Designing a minibinder against a PilT domain protein

The target is a PilT protein domain protein from Cytophagales.

Target sequence: MITVTKPALLCDTGLLSRVFLAKSPFLEAYQTAIEQFQETISTAVFIELQHWLLIQRGLAMPISRAEYDRHRKRLDNYIVLNSDGVSEQALGVARRWPDTGVGDAYTIGTALVFDVPVFTLNPKHFERVKGITLYRPDNYQELLQSTKRT

Starting binder sequence: DEAEFNNIIMILNSLADRSDRPLRERIERRIRRIRSSPGMTLEEAVAIGEEVVEEFKEYLERRRRR

Co-folded model of the target and the binder:
Amino acid sequence: MITVTKPALLCDTGLLSRVFLAKSPFLEAYQTAIEQFQETISTAVFIELQHWLLIQRGLAMPISRAEYDRHRKRLDNYIVLNSDGVSEQALGVARRWPDTGVGDAYTIGTALVFDVPVFTLNPKHFERVKGITLYRPDNYQELLQSTKRT
Amino acid sequence: DEAEFNNIIMILNSLADRSDRPLRERIERRIRRIRSSPGMTLEEAVAIGEEVVEEFKEYLERRRRR
């Protein structure tokens, strides 16, 4: 639910794809976070999640059309943070750390421009950037270990 | 209060960016009113923000049905 009274929290694709699939322990950690924060995404994450949903329709065991429609509606209701200067900040990150993917660089750039904390399951690329604050729930280490499973 | 006003404006700008021209212009007028009204209380700004959120939800429903 969109609210104007909670401080913003920038969520990335890795987290939200798992939340959309209702995977524990990611769903529960996300639900706890959005009790305190207004969930937001970068333009890169918005595009990545739309593309990711199309991929889910193309799998051998695809999500249903009804499930796809629900997720698309959910995604359309996200607050997308964008401003002049985000791409410049993202470029600065990518230049200094070339191993940063374009999507992560853009989300980092967004967090720098808006001065909002980031909820990510890949903290390595974010925490090295001066000015970035990460949201770390109590079970954050469990979340990180869970992402390593294939 | 300043941080809270800035949060409201940030969210309203995001909604405006995703809106068609008529809705975007209405949201932008509200943003200017919030910024230019030194006597506005936080409660008043929140009420304005909630009106915009409802207008945006209605806009999304119309757009989806096309």

All structures and binding effects described here are computed predictions, not experimental measurements.

Trial 1. Q: The template, meaning the best design so far, is initially the starting binder. Its N7 hydrogen-bonds to the backbone of target V4 and K6, and its L60 rests against target D76 and N77. What do N7→E and L60→Y together do to binding? A: Predicted binding is reduced, and the template stays. The variant has no reliable pose, and neither replacement can be blamed alone.

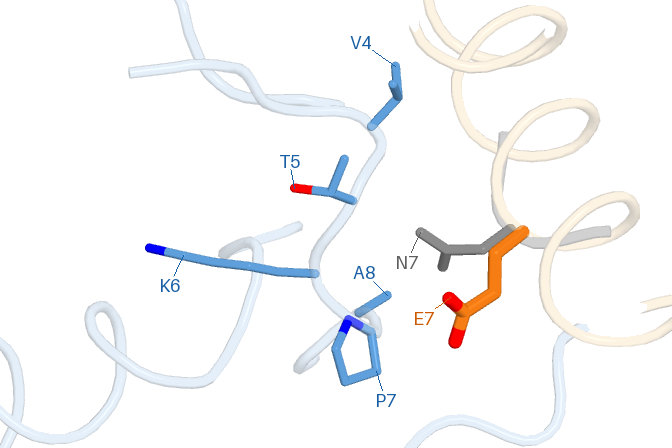
N7→E overlaid on the earlier pose near target V4 and K6, with the old side chain gray, the new one orange and target residues blue. Dashes in these pictures mark polar contacts in a single prediction; the discussion ignores those that don't recur across predictions.

Trial 2. Q: Binder R64, in helix 3, touches target K73 and forms a salt bridge with target D76. Would dropping R64→F mean missing a better binder? A: No, drop it; predicted binding declines. No dependable pose emerges, but phenylalanine cannot form a salt bridge and probably suits this charged patch poorly.

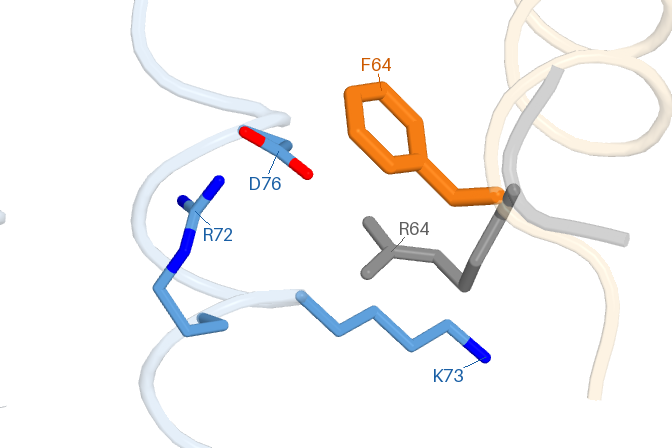
R64→F overlaid on the earlier pose beside target K73 and D76.

Trial 3. Q: Binder M10, in helix 1, nestles against target L81 and F114. Is M10→Y likely to reinforce the interaction? A: No, it is predicted to undermine it. The binder's placement becomes uncertain. This greasy patch may prefer flexible methionine to a rigid ring with a polar tip.

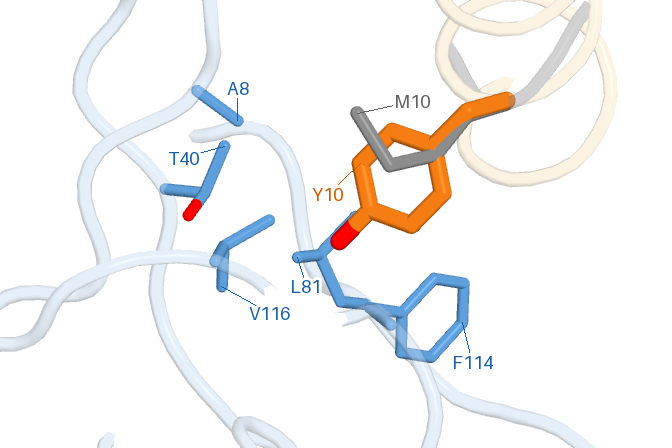
M10→Y overlaid on the earlier pose near target L81, F114 and V116.

Trial 4. Q: Binder R18, in helix 1, hydrogen-bonds to the backbone of target D76 and Y78 and lies against target V80. What follows from R18→V? A: Weaker predicted binding, with no trustworthy pose. Valine's short side chain donates no hydrogen bonds, so those links are presumably lost.

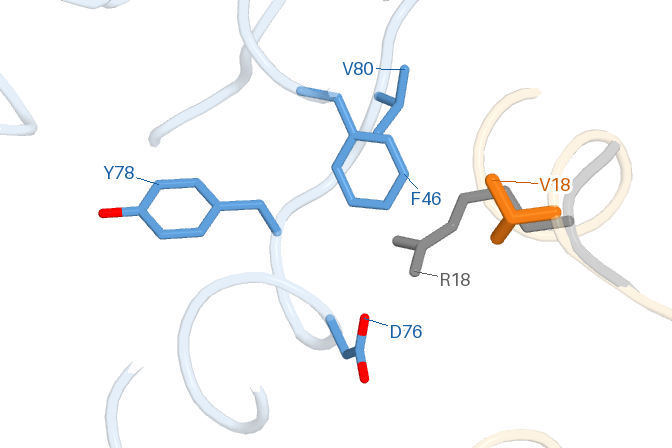
R18→V overlaid on the earlier pose near target D76, Y78 and V80.

Trial 5. Q: Binder S14, in helix 1, hydrogen-bonds to the backbone of target V80. Would skipping S14→A mean missing a better binder? A: Yes, keep it; predicted binding is far better, and this becomes the template. Alanine only grazes target I79, V80 and L81, and binder N7 loses its bond to target V4, so contacts do not explain the gain. Alanine may help by favoring the helix and being easier to bury than a hydroxyl.

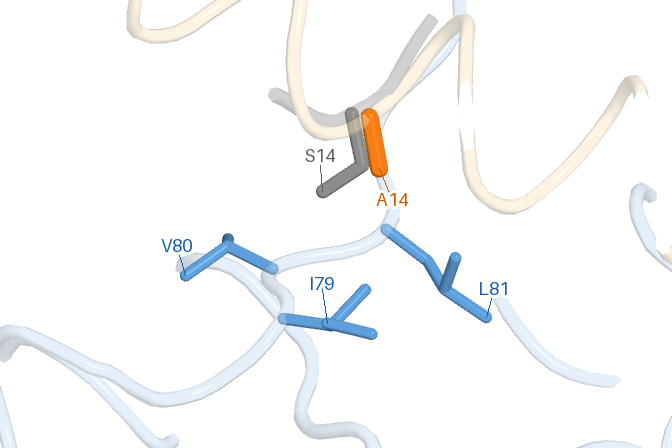
S14→A beside target I79, V80 and L81.

Trial 6. Q: Binder D17, in helix 1, brushes target N82, while L60, in helix 3, now leans on target N77. Are D17→Q and L60→Q likely to reinforce the interaction? A: Yes, reinforcement is predicted, and both enter the template. Q17 hydrogen-bonds to the backbone of target N82, while Q60 touches target D76 and bonds to its backbone. Glutamine's reach and amide group plausibly help, though the credit cannot be divided.

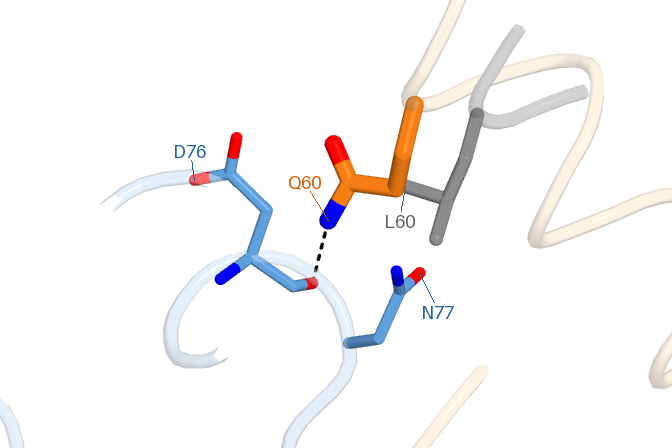
L60→Q beside target D76 and N77.

Trial 7. Q: Binder I8, in helix 1, sits against target V4. How does I8→E affect binding? A: Predicted binding falls sharply, so isoleucine stays. No reliable pose is found. Pressing a charged carboxylate against valine probably costs hydration without offering a partner in return.

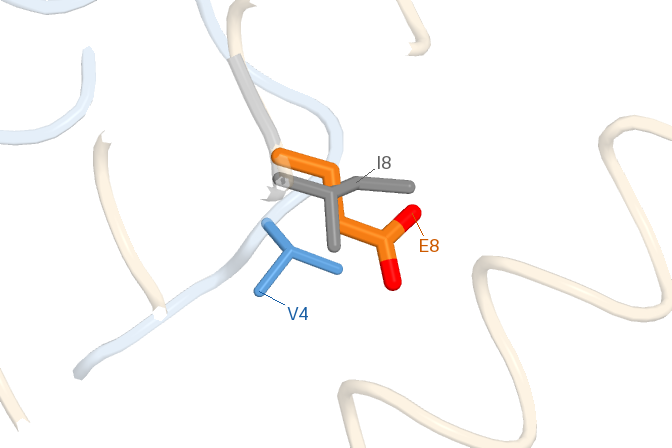
I8→E next to target V4.

Trial 8. Q: Binder V53, in helix 3, contacts target I2. Would leaving out V53→I forfeit a better binder? A: No, it is predicted to bind about the same, and valine stays. Isoleucine reaches target T3 as well as I2, but valine apparently supplies enough nonpolar contact already.

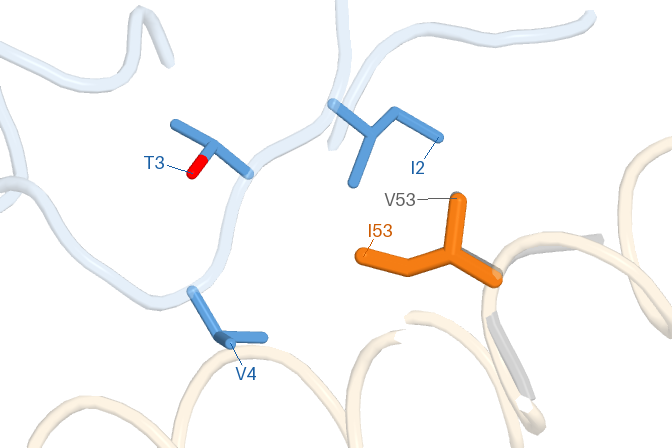
V53→I near target I2, T3 and V4.

Trial 9. Q: Binder R18 now lies against target F46, D76 and V80, still bonding to the backbone of target D76 and Y78. Is R18→Y likely to strengthen the interaction? A: No, it is predicted to weaken it greatly. Tyrosine retains only the V80 contact, and binder Q60 loses its hold on target D76. With valine also unfavorable, arginine's long reach and hydrogen-bond donors seem to matter more than bulk.

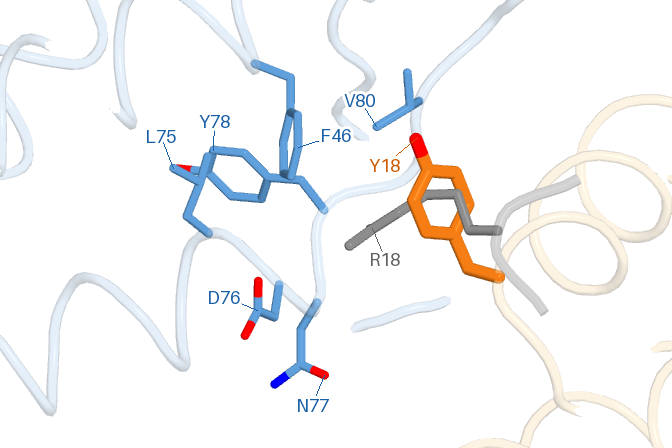
R18→Y among target F46, D76, Y78 and V80.

Trial 10. Q: Binder F56, in helix 3, rests on target I2. What is the consequence of F56→W? A: Enhanced predicted binding, giving a new template. Tryptophan spans target I2 and N77, and its larger ring probably covers this surface better. Elsewhere, binder E61 gains a salt bridge with target K73, while binder Q60 loses its packing against target D76.

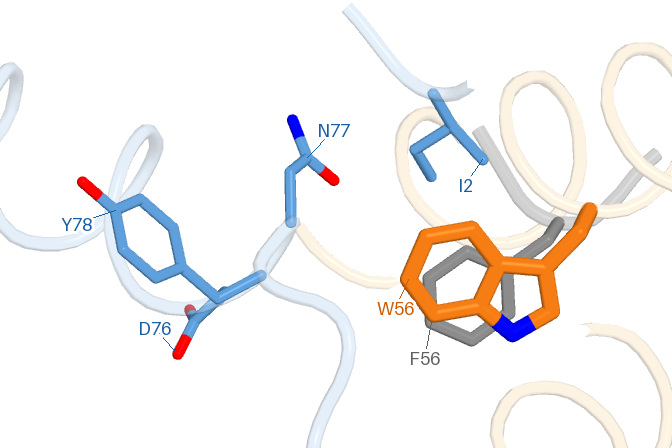
F56→W near target I2 and N77.

Trial 11. Q: In this template, binder N7, in helix 1, again bonds to the backbone of both target V4 and K6. Would dropping N7→W mean missing a better binder? A: No, drop it; predicted binding declines steeply. The pose is uncertain, but a bulky indole probably cannot reproduce the small amide's paired hydrogen bonds.

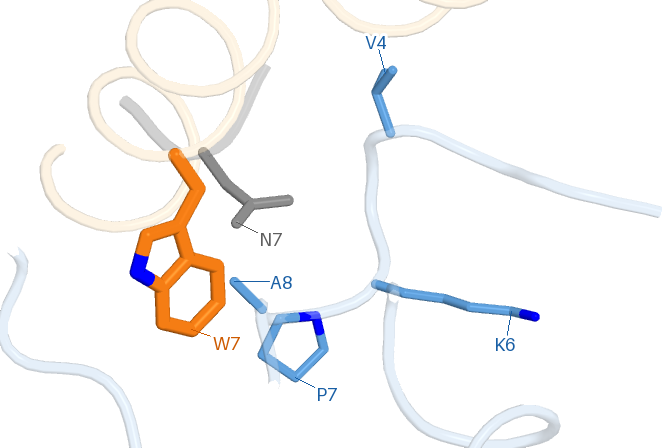
N7→W beside target V4, K6, P7 and A8.

Trial 12. Q: In helix 3, binder V53 touches target I2, and binder E61 pairs with target K73. Are V53→R and E61→I likely to reinforce the interaction? A: No, they are predicted to undermine it severely. R53 still touches target I2 and adds a bond to its backbone, while I61 makes no lasting contact. Either a charge beside a greasy residue or the change at 61 could be responsible.

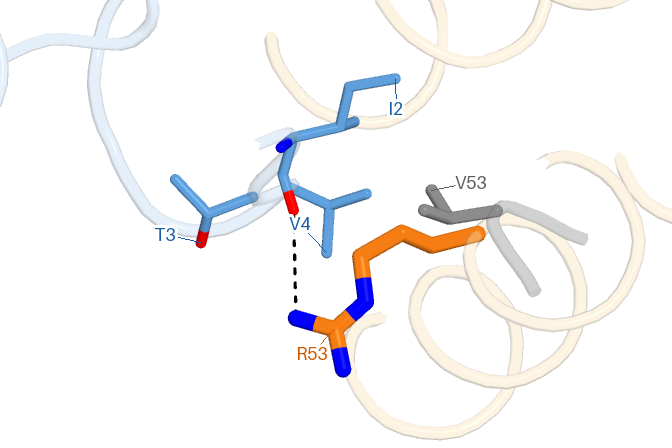
V53→R near target I2, T3 and V4.

Trial 13. Q: The template keeps E61 and its salt bridge to target K73. What does E61→D do to binding? A: Predicted binding is essentially unaltered, and glutamate stays. The shorter aspartate has no stable target contact, suggesting that the bridge contributes little.

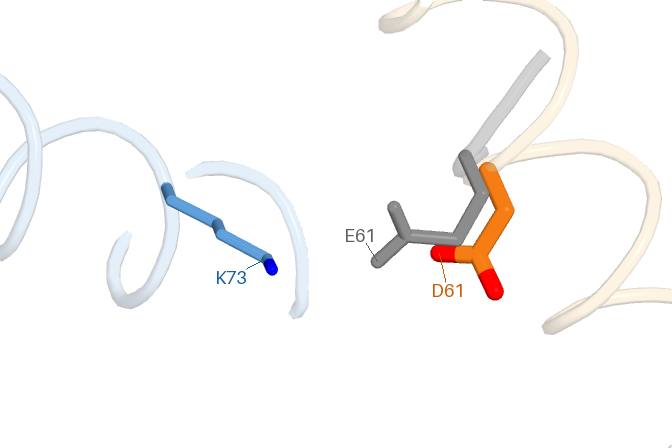
E61→D with target K73.

Trial 14. Q: Binder V46, in helix 3, lies against target T5. Would passing over V46→I lose a better binder? A: No, modelled binding is about the same, so the template stands. Isoleucine touches the same threonine, and its extra carbon apparently adds nothing useful.

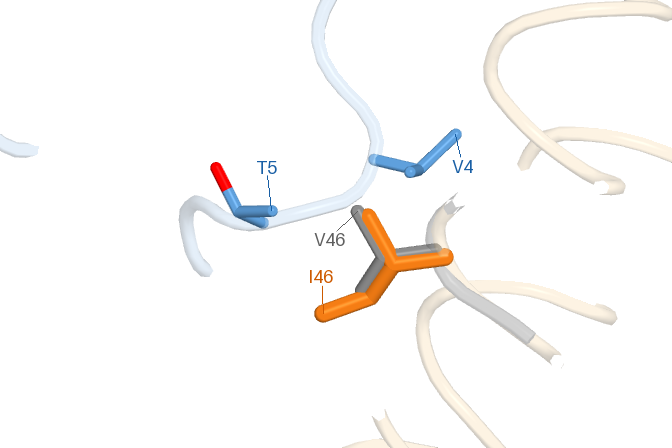
V46→I beside target V4 and T5.

Trial 15. Q: E61→S removes the binder charge that pairs with target K73. Is it likely to reinforce the interaction? A: No, predicted binding is left about as is, and E61 remains. Serine makes no persistent target contact. The bridge again looks dispensable, which points toward V53→R as the trouble in trial 12, although E61→I is not tested alone.

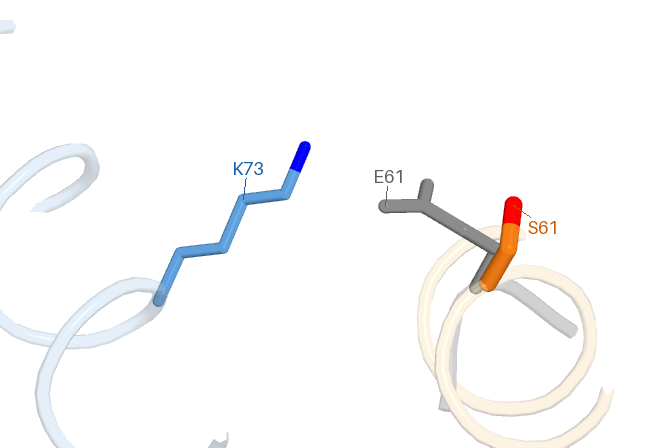
E61→S with target K73.

Trial 16. Q: Binder K57, in helix 3, has no consistent contact with the target. What follows from K57→L? A: Improved predicted binding, and leucine joins the template. It settles against target N77, plausibly providing a compact surface that mobile, charged lysine does not. The gain comes even though binder L15 loses contact with target I79 and binder R64 approaches the like charge of target K73.

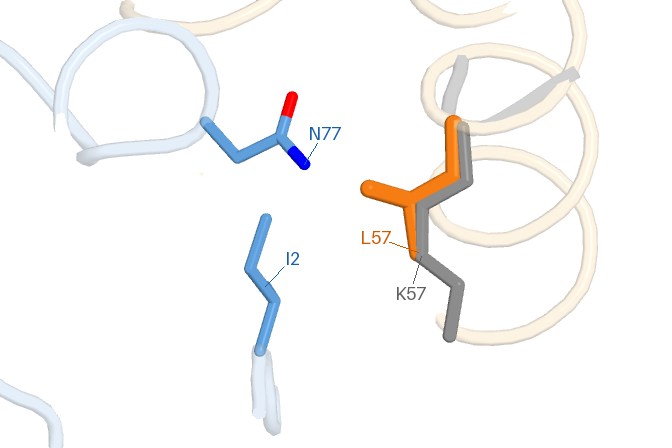
K57→L near target I2 and N77.

Trial 17. Q: Binder L57 now rests against target N77. Would dropping L57→M mean missing a better binder? A: No, it is predicted to bind about equally, so leucine stays. Methionine keeps the contact, and binder Q60 gains a hydrogen bond to target N77 without evident benefit. Either nonpolar side chain seems adequate.

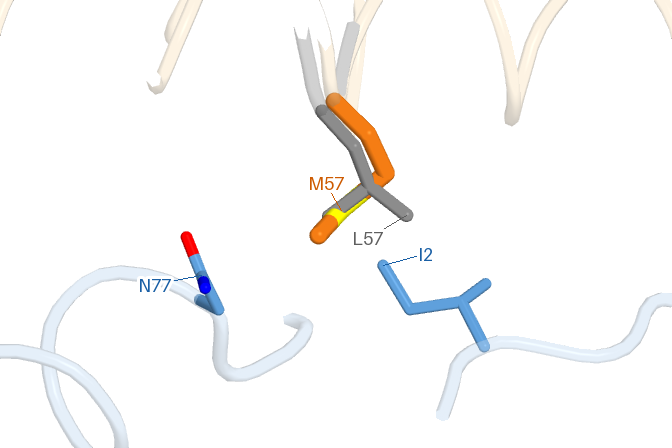
L57→M near target I2 and N77.

The best design is the template from trial 16, carrying S14→A, D17→Q, F56→W, K57→L and L60→Q. It is predicted to bind far better than the start, with a confidently modelled interface.

Final binder sequence: DEAEFNNIIMILNALAQRSDRPLRERIERRIRRIRSSPGMTLEEAVAIGEEVVEEWLEYQERRRRR

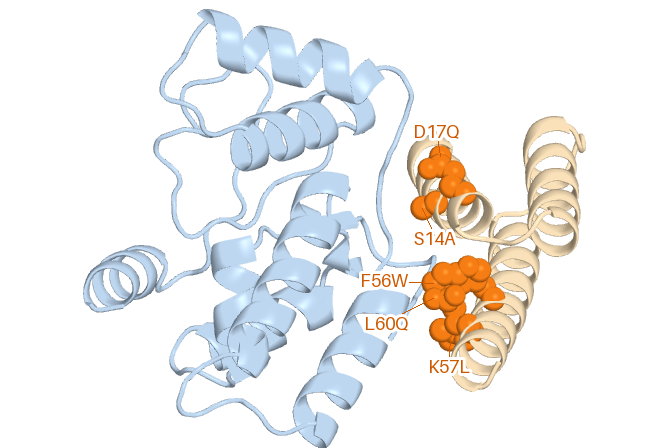
The final complex, with the target pale blue, the binder pale orange and side chains that differ from the start as orange spheres.

The predictions favor a binder that combines hydrogen bonds to the target's backbone with nonpolar packing. On binder helix 1, that means a small amide at 7 for target V4 and K6, arginine at 18 for target D76 and Y78, isoleucine at 8 against target V4, and methionine at 10 against target L81 and F114. Alanine in place of serine at 14 gives the largest predicted gain.

On binder helix 3, they favor tryptophan at 56 across target I2 and N77, leucine or methionine at 57, and valine or isoleucine at 46 and 53. Glutamines at 17 and 60, each bonding to target backbone, help when introduced together, while the salt bridge from 61 appears optional.

The predictions argue against a negative charge at binder position 8, valine at 18, the aromatic replacements tried at 7, 10, 18 and 64, and probably arginine at 53.